Side-chain changes in a nanobody against an HTH cro/C1-type protein

The target is an HTH cro/C1-type domain-containing protein from Roseobacteraceae.

Target sequence: MDLLTKEKLARRHDDSVEACAIRLRAARLMTGLSQADAAAEAGASNTALNNAERARNYPQTKVMRWLYRAHRVDFNFLLAGEFSQLPADVQSAIFAILSDMNETPATDQKSN

Starting nanobody, numbered sequentially along the chain: EVQLVESGGGLVQAGGSLRLSCVASGIILEDRLNAWYRQPPGNERDWVATIKRELKIYADSVKGRFTVSRDNAKNTLYLQMNSLEPEDTATYYCWDVGLEIWGQGTLVTVSS

Here is the predicted structure of the unmutated complex.
């Protein structure tokens, strides 16, 4: 995957709540956990995680800390779309997911 | 109903090989983003490999030893595991990223 495509998929330098929601959802899907299970591991409510993935809020720091500590996804990726610092295997997995989301966007992300 | 059913797990000696299968029903796997995960006893579920069409990506811990593939005629994912080590002991799950569904898992035990 070339650099320009990665920049578009990660929405690099875009700190909007919408861009953060896309990156957050991809990171959670990479973990293989449901929203409920991911929220439980992060010490957050399922509602808070769902709202962040639906672009109603920015991600909570406890969710971002959990992704960093347990899954090696850092704050600069989640909040700003920077990706060159990600471990190579994490980067590959996340960009496979981001690419798939772009081909078949979730109904929640498109409707309303 | 959509189901993923893993099979092919068992007891194998270190250095041995094993092929896992994941048969899908109620969904066609062709062109989907699918992944293999594993959960070692008493530990968190870890990503192993991801496949979509010609794209095949692996965690660093299994790169060069494991191969993911799909047989579209049988609607089946495979994980070929070579040069197995005791650290590969885990329950292995297949995962459909878009639907966020898991199989029930198949246990692999690697003895020294």
């Amino acid at each position: 995957m070339d650099l320009l495509t990665k920049e578009k998929l990660a929405r690099r330098h875009d700190d909007s709540v919408e861009a953060c929601a896309i990156r957050l959802r991809a990171a959670r899907l990479m973990t293989g956990l449901s929203q409920a299970d991911a929220a439980a591991e992060a010490g957050a409510s399922n509602t808070a995680l769902n709202n962040a993935e639906r672009a109603r809020n920015y991600p909570q720091t406890k969710v971002m800390r959990w992704l960093y500590r347990a899954h090696r996804v850092d704050f600069n990726f989640l909040l700003a779309g920077e990706f060159s610092q990600l471990p190579a295997d994490v980067q590959s997995a996340i960009f496979a997911i981001l690419s798939d989301m772009n081909e078949t966007p979730a109904t929640d992300q498109k409707s309303n | 109903e959509v189901q993923l059913v893993e099979s092919g797990g068992g007891l194998v000696q270190a250095g041995g090989s094993l092929r896992l299968s994941c048969v899908a029903s109620g969904i066609i796997l062709e062109d989907r983003l699918n992944a293999w995960y594993r959960q070692p006893p008493g530990n968190e579920r870890d990503w192993v490999a991801t496949i979509k069409r010609e794209l095949k990506i692996y965690a660093d811990s299994v790169k060069g030893r494991f191969t993911v593939s799909r047989d579209n005629a049988k609607n089946t994912l495979y994980l070929q595991m070579n040069s197995l080590e005791p650290e590969d002991t885990a329950t292995y799950y297949c995962w459909d990223v878009g639907l966020e569904i898991w199989g029930q898992g198949t246990l692999v035990t690697v003895s020294s």

All structures here are predicted, and every binding outcome is computed from them rather than measured.

The first mutant makes the changes L33V, R53K and I57L in the starting nanobody, which serves as the template until a mutant improves on it. Binder Leu33, in CDR1, rests against target Ala96, Ile97 and Asp100. In CDR2, Arg53 forms a salt bridge with target Glu103, and Ile57 lies on Ser92 and Ala93 of the same target helix. Together the changes seem to hurt predicted binding badly. No reliable binding pose emerges, so even conservative changes can be costly in combination.

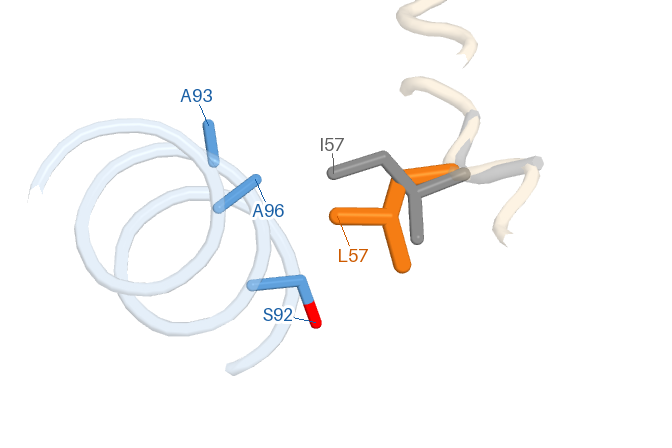
I57L overlaid on the template's pose near target Ser92, Ala93 and Ala96, with the old side chain gray, the new one orange and target residues blue. Dashes in these pictures mark polar contacts in a single prediction; only those that persist from model to model count as bonds in the text.

The next mutant alters CDR2 with L55R, I57T and Y58T. On either side of Ile57, binder Leu55 grazes target Ala96 and binder Tyr58 grazes target Asp89. Introduced into the template, the changes produce a large loss in predicted binding. The complex cannot be modelled with confidence. All three make the loop more polar, which may suit the alanine-bearing face of the target helix poorly.

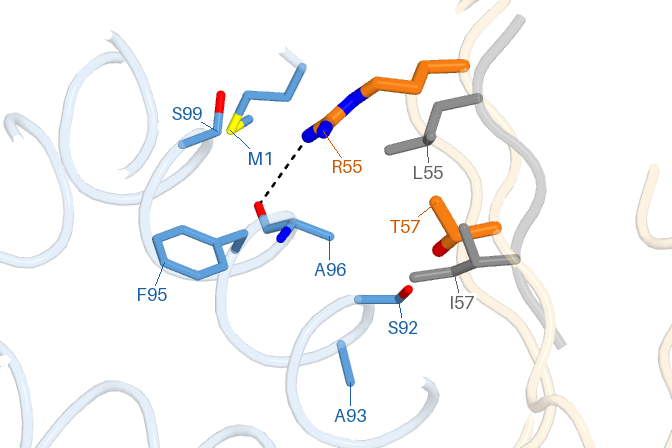
I57T and L55R near target Ser92, Ala93, Phe95, Ala96 and Ser99.

R53Y and L55Y put tyrosines in place of the arginine that pairs with target Glu103 and the leucine that brushes target Ala96. Evaluated computationally, the pair hurts binding severely and leaves the pose uncertain. Tyrosine cannot supply the positive half of a salt bridge, although the added bulk could also be responsible.

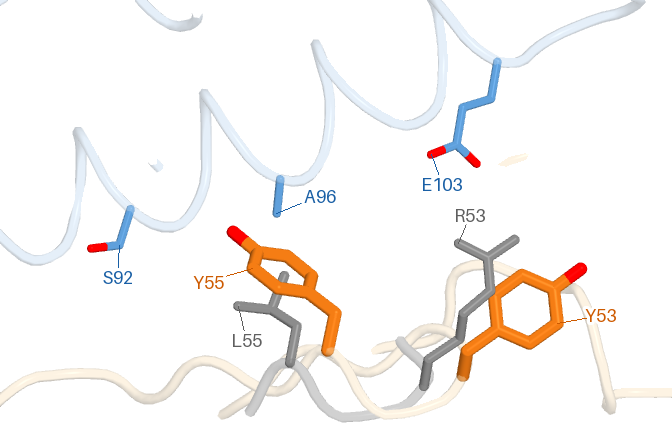
L55Y and R53Y with target Ser92, Ala96 and Glu103.

L33T and I57R replace two aliphatic side chains that lie along the target helix between Ser92 and Asp100. Predicted affinity declines steeply from the template. No dependable complex is found, plausibly because a small polar residue and a long charged one reproduce the nonpolar packing poorly.

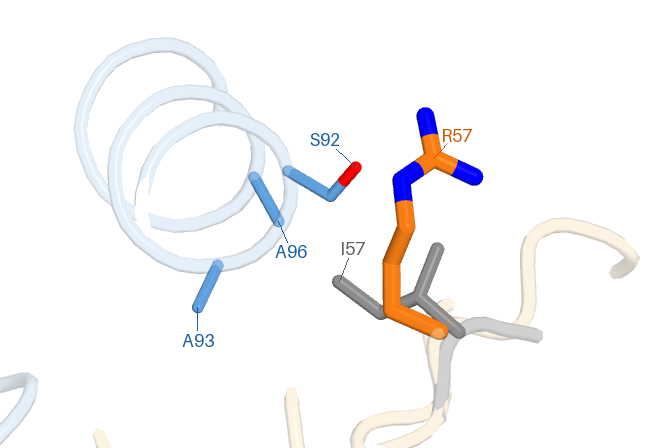
I57R overlaid on the template's pose beside target Ser92, Ala93 and Ala96.

N34T changes a CDR1 residue with no lasting target contact, while I57V shortens the side chain on target Ser92 and Ala93. Carrying both, the nanobody is expected to bind about as well as the template, which is retained. Val57 keeps only the Ser92 contact. Binder Leu55 now settles on target Ala96, and binder Val97 loses target Ile97, so small gains and losses may cancel.

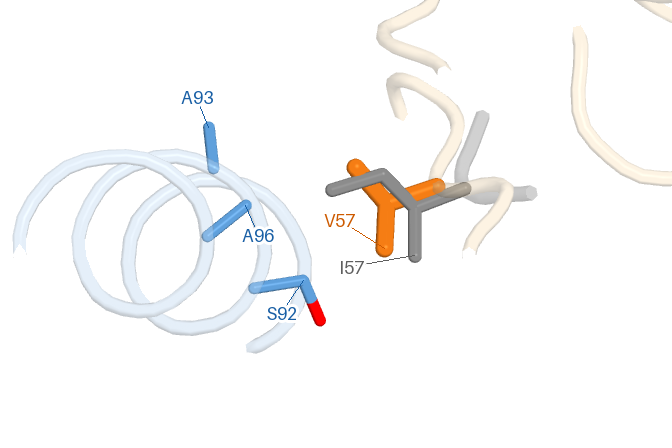
I57V with target Ser92, Ala93 and Ala96.

Another mutant combines L33Y, R53S and E100Y. Binder Leu33 and Arg53 meet the target helix between Ala96 and Glu103, while Glu100, in CDR3, pairs with target Arg28 and leans on target Leu29. The prediction is a large regression from the template, without a trustworthy pose. Removing charges from separate parts of the interface and enlarging residue 33 could each contribute.

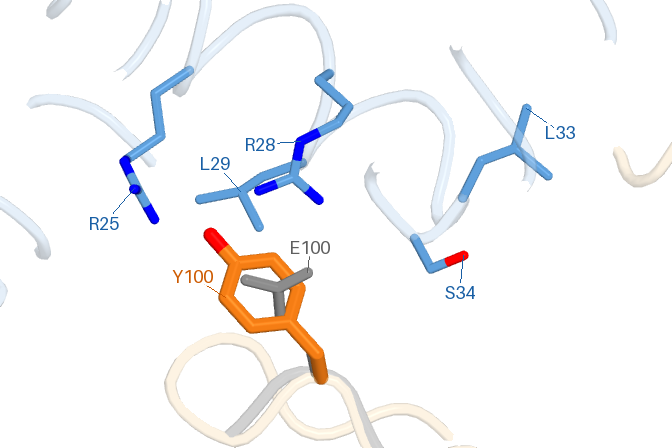
E100Y overlaid on the template's pose near target Arg25, Arg28 and Leu29.

L33A and I57V trim the side chains lying along the target helix, and E100Y again replaces the partner of target Arg28. This combination seems very harmful to predicted binding. The nanobody finds no convincing placement, perhaps because it gives up both packing surface and a charge pair.

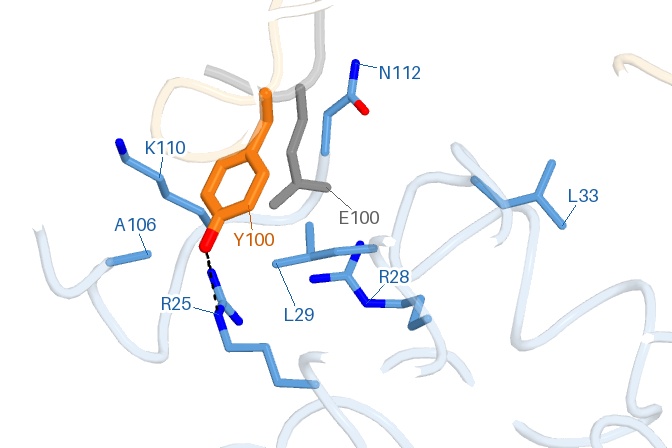
E100Y with target residues including Arg25, Arg28, Leu29 and Leu33.

The following mutant carries I57V, G98R and E100Q. Binder Ile57 touches target Ser92 and Ala93, Gly98 has no steady partner, and Glu100 pairs with target Arg28. Introduced into the template, the changes produce no net shift in predicted binding and are not kept. Gln100 hydrogen bonds to target Arg28 and still touches Leu29. Binder Arg98 forms a salt bridge with target Asp100, hydrogen bonds to the target backbone at Asp100 and Glu103, and touches Pro105. The packing shifts seen earlier with Val57 recur. The arginine's new contacts may simply offset what is lost.

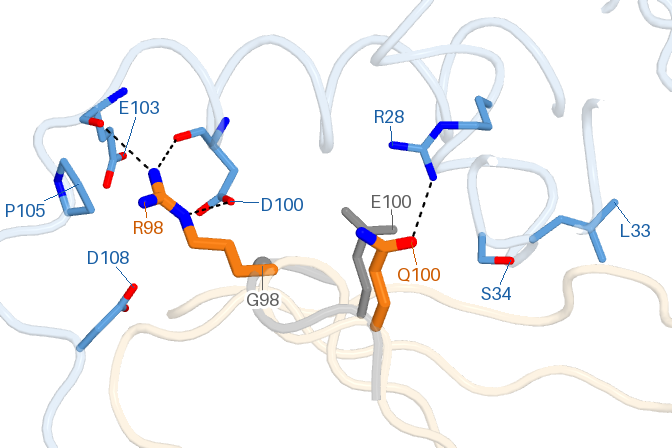
E100Q and G98R with target Arg28, Asp100, Glu103 and Pro105.

L55I and W95Y alter the leucine that skims target Ala96 and the CDR3 tryptophan that lies against Gly32 in a target loop. When binding is modelled, the pair hurts it greatly. No reliable pose results, and the contacts do not explain why such mild changes cost so much.

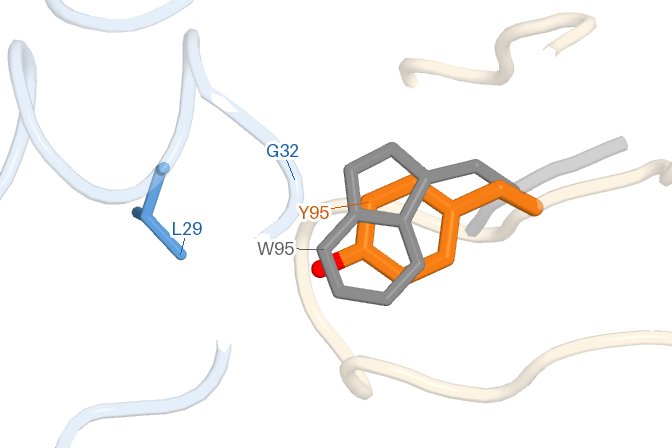
W95Y beside target Leu29 and Gly32.

L33F places a ring where leucine meets target Ala96, Ile97 and Asp100, and I57V shortens the side chain over target Ser92 and Ala93. Computed affinity falls far below that of the template, and the pose is unresolved. Val57 has been tolerated in two other mutants, which hints that the rigid ring fits poorly, although L33F is not tested alone.

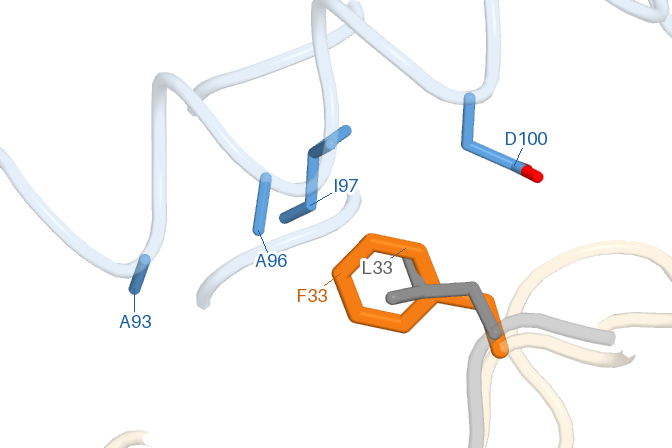
L33F with target Ala93, Ala96, Ile97 and Asp100.

L33R, I57H and W95S replace the same two helix contacts along with the tryptophan on target Gly32. Carrying these, the nanobody is predicted to be a stronger binder, and it becomes the template. Arg33 forms a salt bridge with target Asp100 and touches Ala96 but not Ile97. His57 retains only target Ser92, and Ser95 makes no steady contact. New hydrogen bonds appear in the binder framework: Tyr37 to the backbone of target Leu29, Arg45 to the backbone of target Gly32, and the Asp60 backbone to target Asp89. The framework may be seated better, but this mutant alone cannot show which change is responsible.

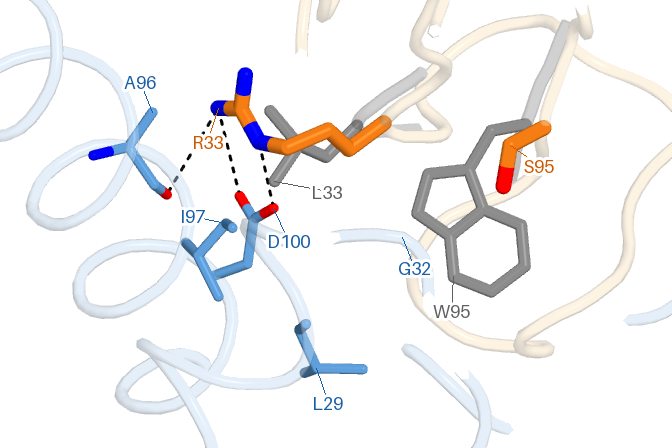
L33R and W95S with target Leu29, Gly32, Ala96, Ile97 and Asp100.

In the new template, R33K and K52H alter two basic residues. Both pair with target Asp100, and Lys52 also pairs with target Glu103. The computed result is a severe regression, with no credible pose. Histidine is shorter than lysine and mostly uncharged, and lysine lacks arginine's broad hydrogen-bonding group, so either change could loosen the hold on this acidic patch.

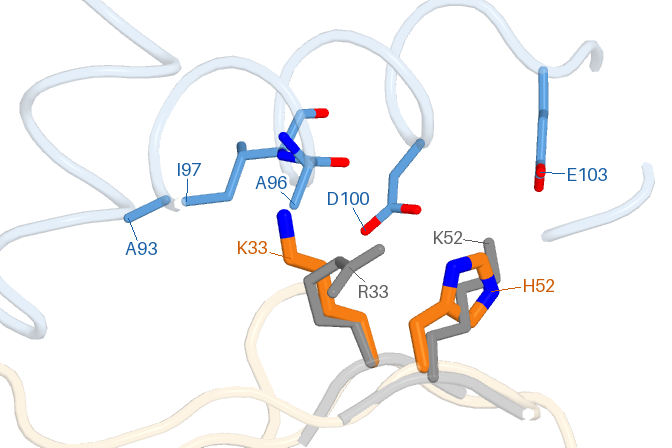
R33K and K52H overlaid on the template's pose near target Ala96, Asp100 and Glu103.

Y58P replaces the tyrosine at the edge of target Asp89, and V97L enlarges the CDR3 valine that touches target Ile97. The two seem to damage predicted binding heavily, and the model cannot place the nanobody securely. Proline may distort the CDR2 backbone, or leucine may crowd a space that suits valine.

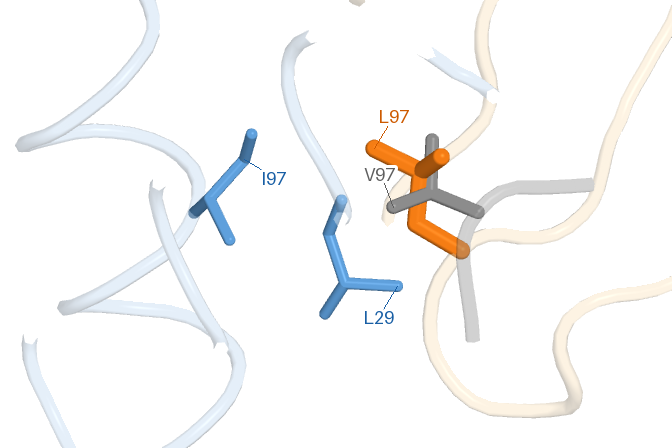
V97L with target Leu29 and Ile97.

R33L and H57I restore the starting residues where arginine pairs with target Asp100 and histidine touches target Ser92. Introduced into the template, they produce a large gain in predicted binding, and this mutant becomes the template. Binder Leu33 regains target Ile97, Ile57 regains target Ala93, and binder Arg45 now touches the target's own Leu33. Nonpolar coverage of the helix by this pair appears to be worth more than the salt bridge given up.

The nanobody now differs from the start only by W95S, which isolates that change as favorable. Since serine showed no steady target contact, the likely benefit is indirect: removing the bulky tryptophan may let the framework settle against the target around Gly32.

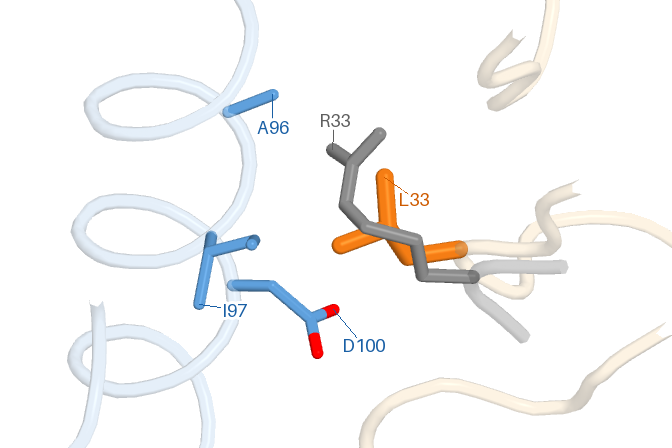
R33L with target Ala96, Ile97 and Asp100.

Y58E and A59H change two CDR2 residues that only just reach target Asp89. Evaluated in the model, they neither help nor hurt binding, and the template stands. Glu58 remains marginal, His59 hydrogen bonds to target Arg72, and binder Tyr37 gains a hydrogen bond to the backbone of target Met30. Such bonds may add little when they only replace bonds to water.

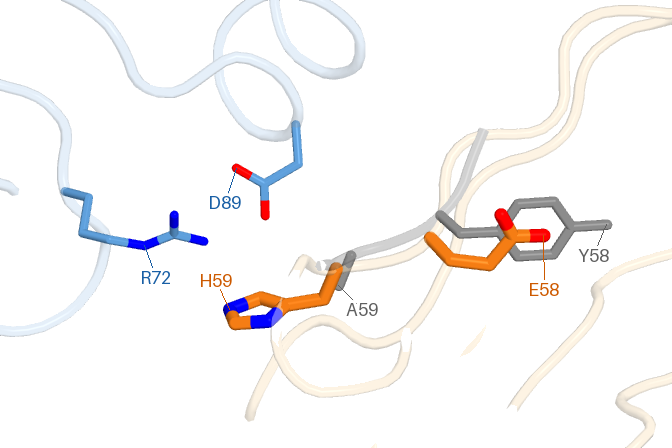
A59H and Y58E with target Arg72 and Asp89.

K56P and G98K alter two binder positions that lack a persistent target contact. Predicted affinity shows no real departure from the template, so neither is carried forward. Pro56 still has no steady partner, Lys98 hydrogen bonds to the backbone of target Asp100, and binder Ile57 loses target Ala93. Again, a new contact from position 98 comes without an overall gain.

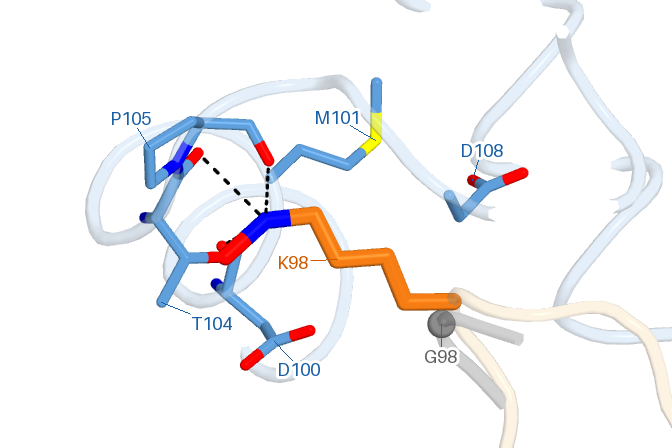
G98K near target Asp100, Met101, Thr104, Pro105 and Asp108.

G98K appears next with I57Q and E100T. In the template, Gly98 has no regular partner, Ile57 covers target Ser92 and Ala93, and Glu100 pairs with both target Arg25 and Arg28. Carrying all three changes, the nanobody is expected to be a much weaker binder. Gln57 only skims the helix, and Thr100 lies against target Gly32, Leu33 and Ser34 without the salt bridges. Binder Asp60 loses its hydrogen bond and packing with target Asp89, and binder Trp102 loses target Ser34. Lys98 gains a salt bridge to target Asp100, but the combined losses apparently outweigh it.

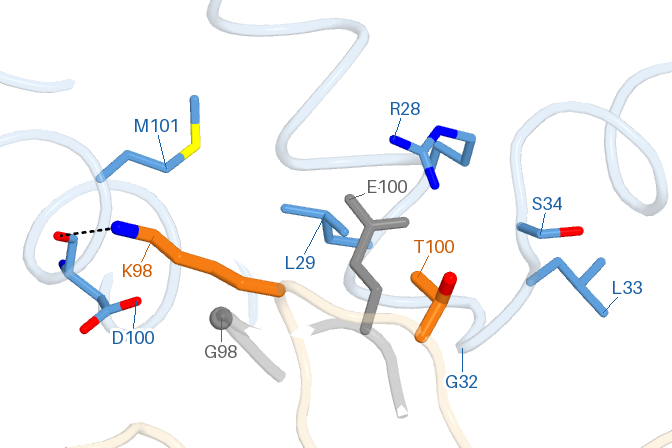
E100T and G98K with target Arg28, Gly32, Leu33, Ser34, Asp100 and Met101.

L33V shortens the leucine on target Ala96, Ile97 and Asp100, while R53E reverses the charge facing target Glu103. The modelled outcome is a major step back from the template. Val33 reaches only target Asp100, and Glu53 has no stable contact. Binder Lys52 loses its salt bridge to Asp100, and framework packing on target Asp89 and Ser34 also goes. Reduced packing and charge repulsion are both plausible causes.

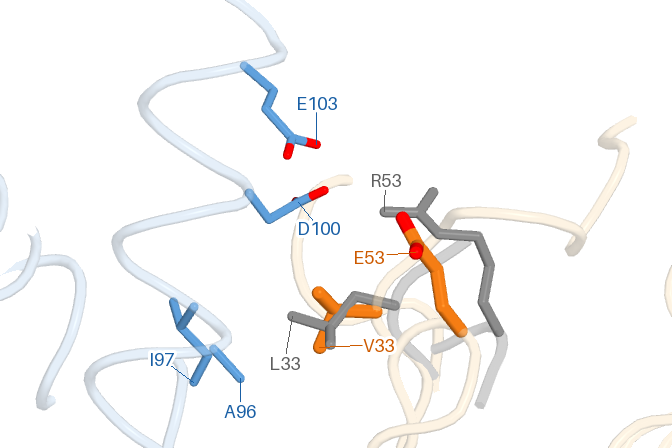
L33V and R53E with target Ala96, Ile97, Asp100 and Glu103.

L33D, K52Q and Y58T replace that same leucine, the lysine paired with target Asp100 and Glu103, and the tyrosine bordering target Asp89. They seem to weaken predicted binding sharply, and no well-defined complex is obtained. Adding a negative charge and removing a positive one probably both work against this acidic stretch of helix.

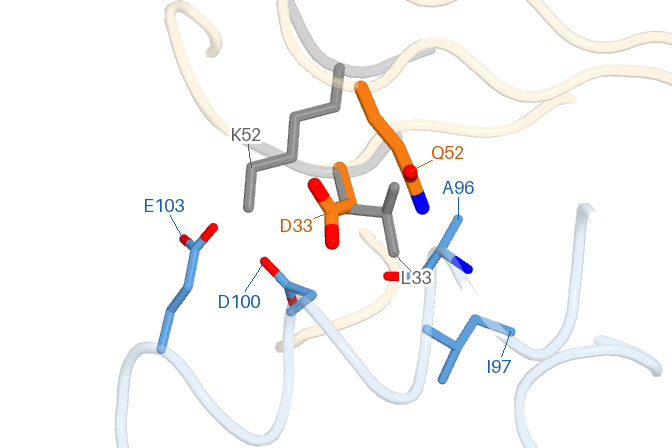
L33D and K52Q overlaid on the template's pose near target Ala96, Ile97, Asp100 and Glu103.

The best design overall is the starting nanobody with the single change W95S. Its interface is modelled with confidence, and it is predicted to bind far better than the start.

Final sequence: EVQLVESGGGLVQAGGSLRLSCVASGIILEDRLNAWYRQPPGNERDWVATIKRELKIYADSVKGRFTVSRDNAKNTLYLQMNSLEPEDTATYYCSDVGLEIWGQGTLVTVSS

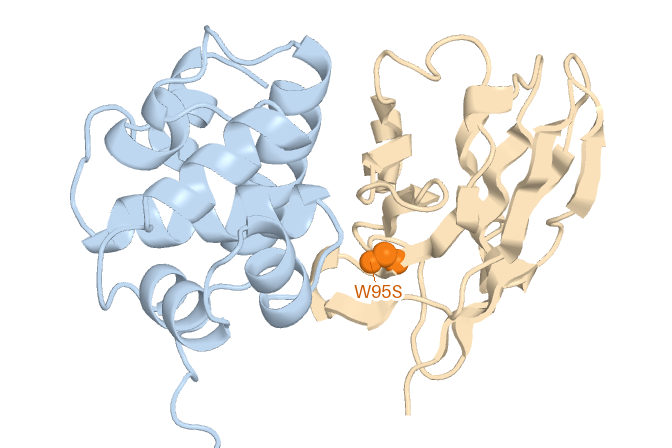
The whole final complex, with the target pale blue, the nanobody pale orange and the W95S side chain as orange spheres.

The predictions favor a binder that lays medium-sized aliphatic side chains, Leu33 and Ile57, along the target helix from Ser92 to Asp100, with Val97 against target Leu29 and Ile97. They also favor complementary charges around this patch: basic Lys52 and Arg53 toward the target's acidic Asp100 and Glu103, and acidic Glu100 toward target Arg25 and Arg28. A small residue, serine, is preferred at binder position 95, apparently so that framework Tyr37, Arg45 and Trp102 can engage the target from Leu29 to Ser34, while Trp47 and Asp60 rest on target Asp89.

Val57, Gln100 and some changes at binder positions 34, 56, 58, 59 and 98 are tolerated in particular combinations, without a predicted gain. Although the evidence comes mostly from combined changes, the predictions argue against aromatic bulk at position 95, replacing leucine at 33, polar side chains at 57, and removing or reversing the positive charges at 52 and 53.